# Mutations in a minibinder directed at a phage tail assembly protein

The surface covered by the binder was a mostly helical face of a phage tail assembly protein from Gammaproteobacteria. It combined hydrophobic and aromatic side chains with two charged regions, one in a loop and one on the helix near the C-terminus. Binding was never measured, and all structures and outcomes described here were computed.

The target, possibly one domain of the protein, had this sequence: MTEKTTTAADTDQEAAKNPNETVVALDYPLKRGSKQVHEIVVRKPRAGALRGVSLTDVLQMEVTALNKVLPRITDPALSETELRDIDPADLFQLGGAVTGFLLPRKYREEASE

The starting design was a 63-residue minibinder: SMKEILYAMIRKLERIGVDPKIVDELRKILDEADEDDEEAMKKILRTFLYEIYLYLKKERENN

The two are predicted to dock like this:
Amino acid sequence: MTEKTTTAADTDQEAAKNPNETVVALDYPLKRGSKQVHEIVVRKPRAGALRGVSLTDVLQMEVTALNKVLPRITDPALSETELRDIDPADLFQLGGAVTGFLLPRKYREEASE
Amino acid sequence: SMKEILYAMIRKLERIGVDPKIVDELRKILDEADEDDEEAMKKILRTFLYEIYLYLKKERENN
Repeated sequence: MTEKTTTAADTDQEAAKNPNETVVALDYPLKRGSKQVHEIVVRKPRAGALRGVSLTDVLQMEVTALNKVLPRITDPALSETELRDIDPADLFQLGGAVTGFLLPRKYREEASE
Repeated sequence: SMKEILYAMIRKLERIGVDPKIVDELRKILDEADEDDEEAMKKILRTFLYEIYLYLKKERENN
């Protein structure tokens, strides 16, 4: 019984081809009340989003650094609690999106894969 | 610089225990690459992301 394909595609959010945003489809949707979140928009971090966080640690996908940065730049905004419990595959996708924004543009596609 | 970023990524792979042969190969590729060698840089980045993915999944399964 496979019942899991719901809602993020149903939001019909036309992916804006916005170079400052990346949409990440979650393999394991998050439950928020009666809804599930299937997609997270990751925005290009500005200097404030990196406050108190080592750029090198983010680029290395250090989990502690990602847990501090991702709440600042995701929509819907992820909590640190959710990030501690999130599936590693989803954390990897979110981290890749952040890394892609921090690398020169010519390397962005490699990071967001 | 991009090379400095990639060296840090290679060190991360070494710290988390990725096969030393893979780490040594990536380091050699980066050592020989010019700053403009986009294909070398992309190869290292692709390998880094794949190995981090495997590491994160393995840590989840072992905990």

In the starting model, binder helix 1 lay against target Leu59, Gln60, Glu62 and Leu103. Binder helix 3 ran from target Lys106, Tyr107 and Glu110 across to Phe92 and Pro88. Each mutant was made from the best design so far and compared with it.

## Lys42Tyr

Binder Lys42, on helix 3, rested against target Tyr107 and Glu110. When evaluated, Lys42Tyr was predicted to hurt binding. The mutant could not be placed reliably on the target, perhaps because a rigid, neutral ring suited the neighbourhood of Glu110 less well than a flexible, positive chain.

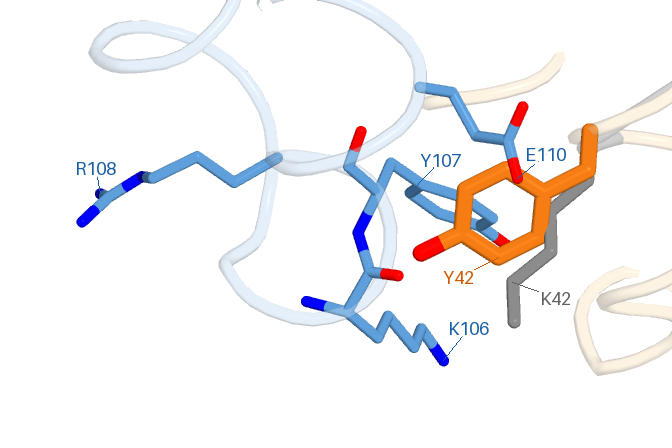
Lys42Tyr overlaid on the earlier pose, with the old side chain in gray, the new one in orange and target Lys106, Tyr107, Arg108 and Glu110 in blue. In every panel, a dashed line is a polar contact in that particular model; the text goes by what most predictions agree on, which may be fewer bonds.

## Phe48His/Arg60Asn

Further along helix 3, Phe48 touched target Gln60, and binder Arg60 touched target Pro88. According to the prediction, Phe48His/Arg60Asn made the binder worse at holding the target. No dependable complex emerged. Both replacements were smaller and may have offered less packing surface, but their effects could not be separated.

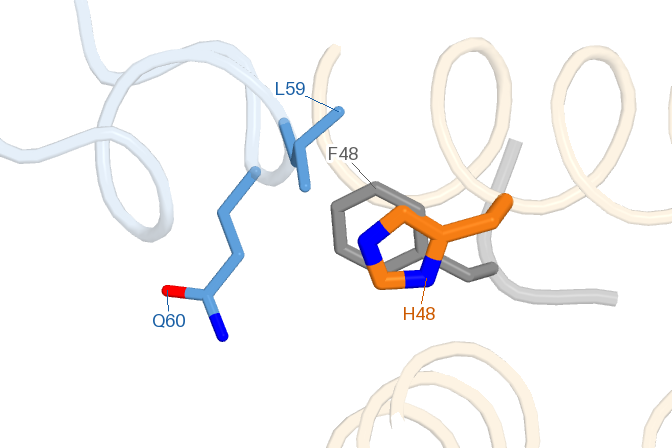
Phe48His beside target Leu59 and Gln60.

## Glu38Tyr

Binder Glu38, early in helix 3, lay against target Lys106 and formed a salt bridge with it. The predicted result of Glu38Tyr was poorer binding. Its binding geometry was uncertain, although tyrosine's lack of a negative charge offered a likely explanation.

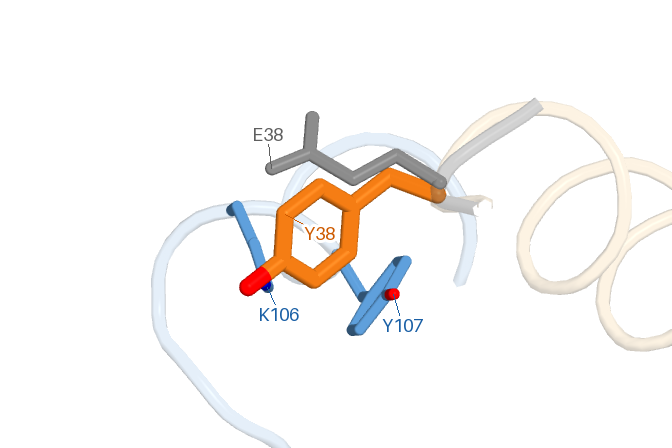
Glu38Tyr overlaid on the earlier pose, near target Lys106 and Tyr107.

## Tyr53Arg

Binder Tyr53, on helix 3, contacted target Ala89 and Phe92. The Tyr53Arg change greatly helped predicted binding, and this mutant became the best design so far.

Arg53 kept only the contact with Phe92. Elsewhere, binder Ala8 gained packing against target Gln60 and binder Glu38 against target Tyr107, while binder Met9 drew away from target Leu59. Arginine can interact favourably with an aromatic ring while its charged end stays hydrated, which may have helped, but the contacts did not explain so large a gain.

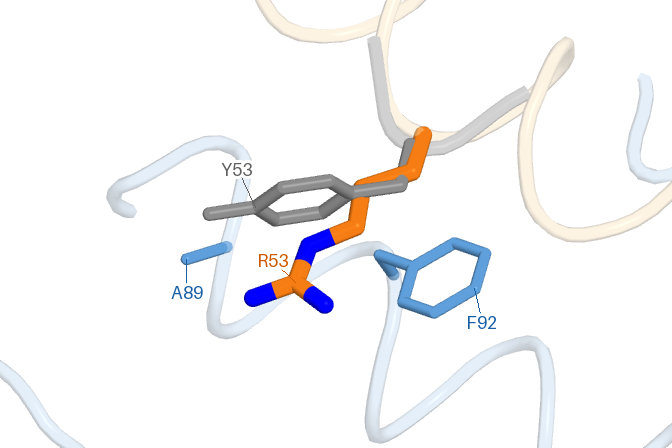
Tyr53Arg beside target Ala89 and Phe92.

## Arg46Leu

Binder Arg46, on helix 3, packed against target Glu110 and formed a salt bridge with it. On evaluation, Arg46Leu was predicted to hurt binding severely. The model found no trustworthy arrangement of the two chains, suggesting that a short hydrocarbon side chain could not stand in for the charge pair.

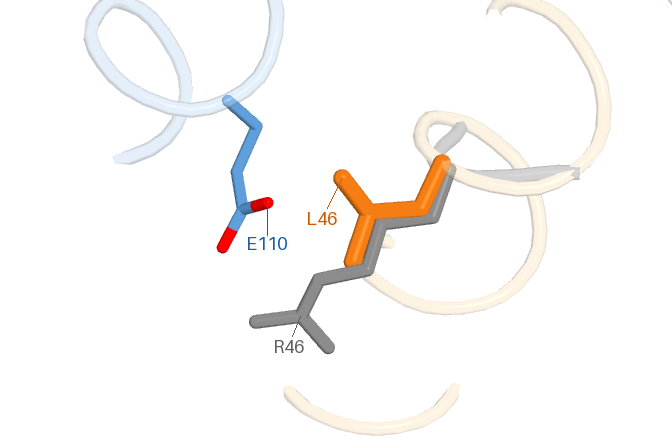
Arg46Leu overlaid on the earlier pose, near target Glu110.

## Leu49Tyr/Arg53Phe

Binder Leu49 and Arg53, a turn apart on helix 3, both touched target Phe92. According to the prediction, Leu49Tyr/Arg53Phe left the binder about as good at holding the target, and the pair was not retained.

Tyr49 hydrogen-bonded to the backbone of target Leu59 and packed against Met61, Phe92 and Thr99, while Phe53 met target Ala89 and Phe92. Binder Met9, Lys12 and Leu45 also gained contacts, but binder Met2 and Ile5 lost target Leu103, and Met2 lost Pro104 too. These gains and losses may have cancelled, or one mutation may have offset the other.

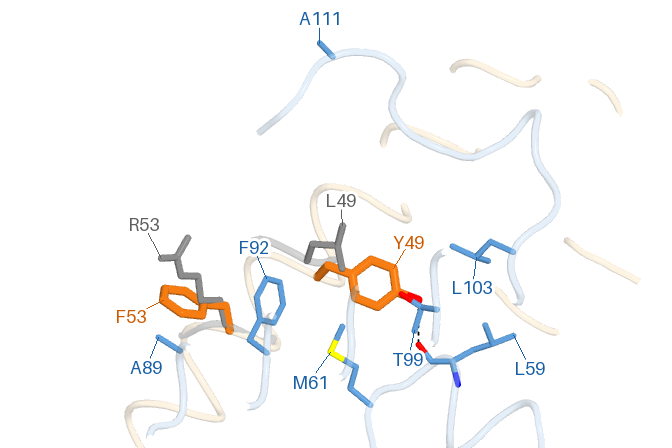
Leu49Tyr/Arg53Phe among target Leu59, Met61, Ala89, Phe92 and Thr99.

## Glu38Gln/Met41Arg

Binder Glu38 paired with target Lys106 and, like its helix 3 neighbour Met41, leaned on target Tyr107. For Glu38Gln/Met41Arg, the computed verdict was much poorer binding. New contacts could not be assigned. Removing a negative charge and adding a positive one near Lys106 was plausibly unfavourable, though neither mutation was tested alone.

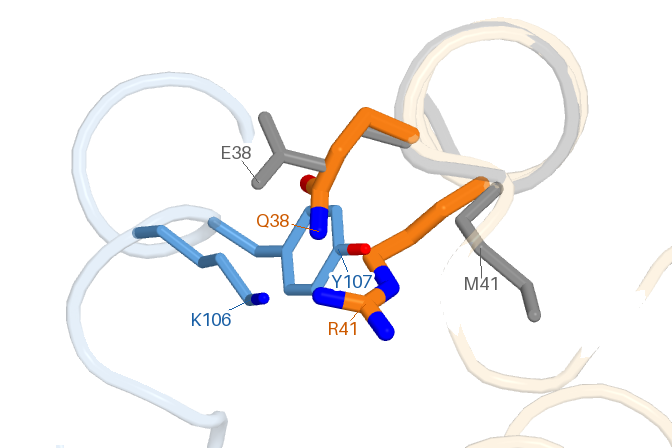
Glu38Gln/Met41Arg overlaid on the earlier pose, near target Lys106 and Tyr107.

## Lys42Tyr in the Tyr53Arg background

With Arg53 in place, binder Lys42 still lay against target Tyr107 and Glu110. Here the Lys42Tyr change greatly hurt predicted binding. The complex was again poorly defined, suggesting that the preference for lysine held in both backgrounds.

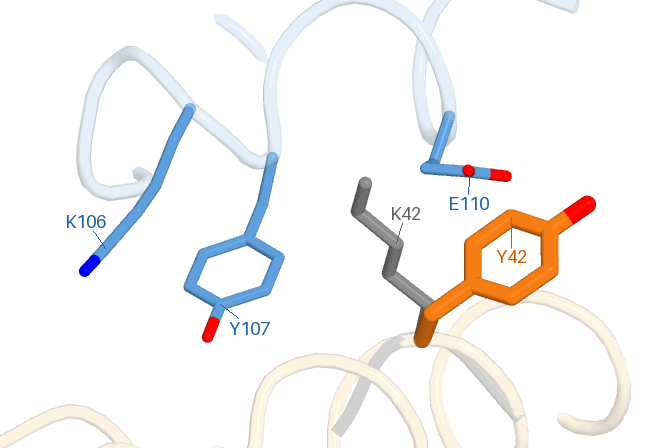
Lys42Tyr overlaid on the earlier pose, near target Lys106, Tyr107 and Glu110.

## Ile52Leu

Binder Ile52, on helix 3, sat against target Met61 and Phe92. Binding was evaluated for Ile52Leu, which was predicted to weaken it sharply. No reliable contacts were available to explain this. Because the two residues are isomers that differ in branching, the site may have depended on shape as well as hydrophobicity.

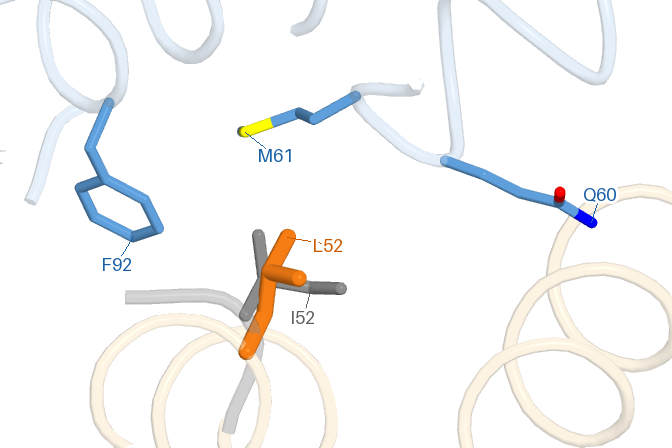
Ile52Leu beside target Gln60, Met61 and Phe92.

## Lys42Trp

Tryptophan replaced binder Lys42 where it met target Tyr107 and Glu110. According to the prediction, Lys42Trp made the binder far worse at holding the target. Its placement was unresolved, and, as with tyrosine, added bulk or lost charge was the probable cause.

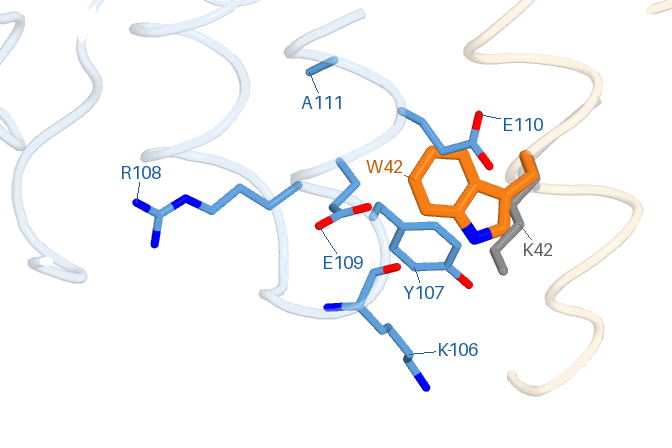
Lys42Trp overlaid on the earlier pose, along target Lys106 to Ala111.

## Lys42Asp/Arg53Phe

This mutant altered binder Lys42, next to target Tyr107 and Glu110, and binder Arg53, next to target Phe92. The predicted net result was much poorer binding, with no well-defined complex. Aspartate may have been repelled by Glu110. Phe53 had been tolerated alongside Tyr49, but a cost in its absence could not be excluded.

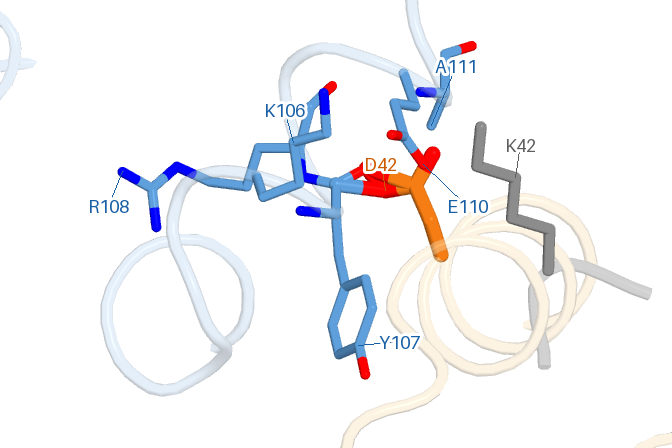
Lys42Asp near target Lys106, Tyr107 and Glu110.

## Phe48Tyr/Leu56Phe

On binder helix 3, Phe48 touched target Gln60 and Leu56 touched target Phe92. The Phe48Tyr/Leu56Phe change helped predicted binding, and both mutations joined Tyr53Arg in the best design so far.

Tyr48 hydrogen-bonded to the backbone of target Leu59, and Phe56 reached target Leu91 as well as Phe92. Binder Lys12 gained a hydrogen bond to the backbone of target Gln60 but stopped packing against Glu62, and binder Ala8 lost its packing against Gln60. The added hydroxyl, the broader hydrophobic contact or both could have produced the gain.

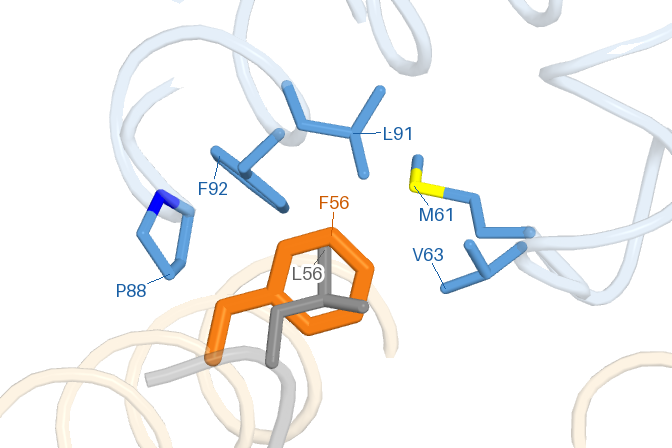
Leu56Phe among target Met61, Val63, Pro88, Leu91 and Phe92.

## Glu38Phe/Lys42Trp

Binder Glu38 and Lys42 both touched target Tyr107, with the former also bridging to Lys106 and the latter resting on Glu110. When evaluated, Glu38Phe/Lys42Trp was predicted to hurt binding greatly. It had no convincing bound orientation, consistent with the single mutants in suggesting that aromatic rings suited neither position.

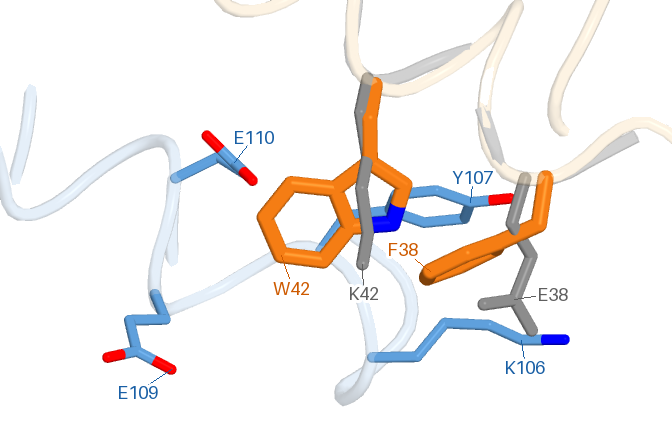
Glu38Phe/Lys42Trp overlaid on the earlier pose, near target Lys106, Tyr107, Glu109 and Glu110.

## Glu61Asp

Binder Glu61, at the end of helix 3, had no consistent contact with the target. According to the prediction, Glu61Asp made the binder neither appreciably better nor worse at holding it, and was not kept. Asp61 likewise found no lasting partner, which probably explained the tolerance.

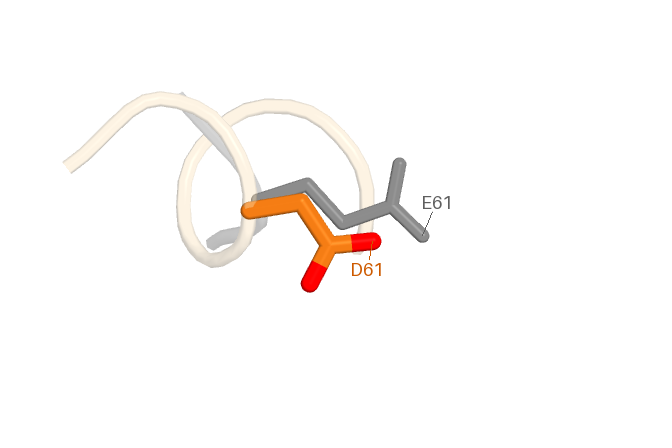
Glu61Asp, with no target residue close enough to be drawn.

## Lys12Gln/Glu38Asp

Binder Lys12, on helix 1, contacted target Gln60 and formed a salt bridge with Glu62, while binder Glu38 engaged target Lys106 and Tyr107. The computed outcome of Lys12Gln/Glu38Asp was poorer binding.

Gln12 kept the contacts with Gln60 but offered Glu62 a hydrogen bond in place of the salt bridge. Asp38 remained paired with Lys106 and exchanged packing against Tyr107 for a hydrogen bond. Binder Arg15 also lost its hydrogen bond to target Gln60. Either the missing charge or the shorter acid could have been responsible.

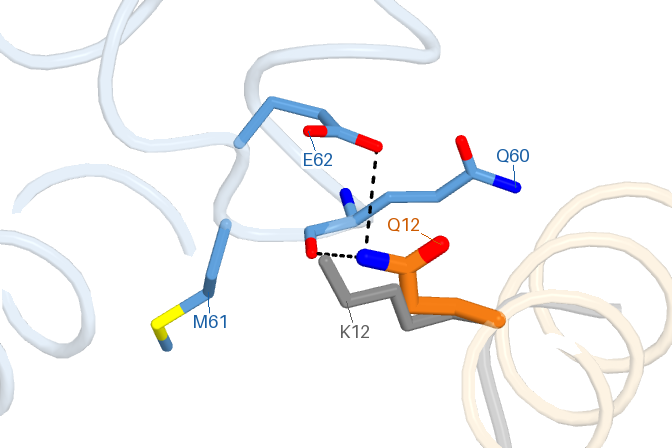
Lys12Gln beside target Gln60, Met61 and Glu62.

## Met9Gly/Arg53His

Binder Met9, on helix 1, only grazed target Leu59, Thr99 and Leu103, whereas binder Arg53 rested on target Phe92. The Met9Gly/Arg53His change severely hurt predicted binding. The interface could not be modelled with confidence. Glycine may have destabilised the helix, and histidine lacked the reach and dependable charge of arginine, but the two effects were confounded.

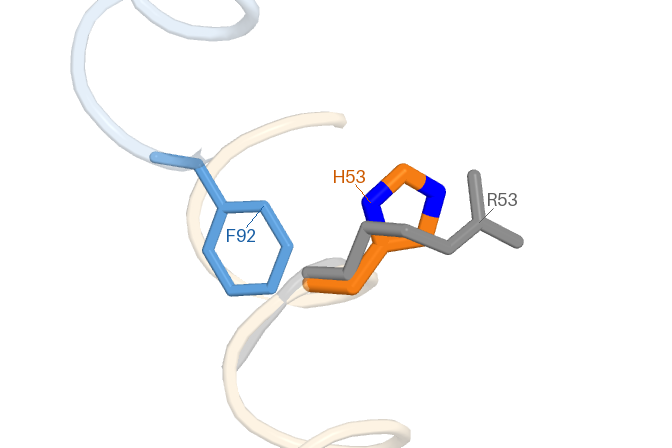
Arg53His overlaid on the earlier pose, near target Phe92.

## Phe48Tyr/Tyr53Arg/Leu56Phe

The best design overall carried Phe48Tyr/Tyr53Arg/Leu56Phe. It had a confidently modelled interface and was predicted to bind far better than the starting design.

Its sequence was: SMKEILYAMIRKLERIGVDPKIVDELRKILDEADEDDEEAMKKILRTYLYEIRLYFKKERENN

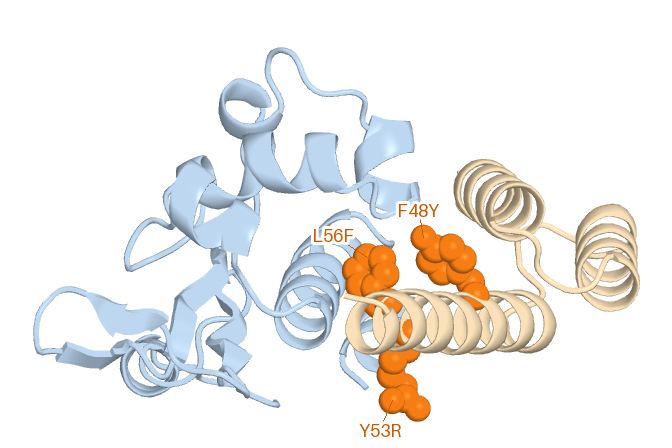
The whole final complex, with the target in pale blue, the binder in pale orange and the side chains of Phe48Tyr/Tyr53Arg/Leu56Phe as orange spheres.

The predictions favoured a binder with close hydrophobic packing flanked by complementary charges. Opposite target Lys106, Tyr107 and Glu110, they preferred glutamate at binder position 38, lysine at 42 and arginine at 46, with binder Met2, Ile5, Met41 and Leu45 together covering target Leu103 and Tyr107. Opposite target Gln60 and Glu62, the best design retained the positive Lys12 and Arg15.

Around target Phe92, the predictions favoured isoleucine at binder position 52 and arginine at 53, the only gain traced to a single mutation. Phenylalanine at 56 and a hydrogen-bonding tyrosine at 48 were favoured as a pair. In the final model, binder Arg60 extended this region through a hydrogen bond to target Tyr28 and a salt bridge with Asp87.

The predictions argued against aromatic rings at binder positions 38 and 42, against replacing the charge at 46 with leucine, and against treating leucine as equivalent to isoleucine at 52. They also disfavoured glycine at 9, glutamine at 12, arginine at 41, aspartate at 42 and asparagine at 60, although that evidence came only from double mutants.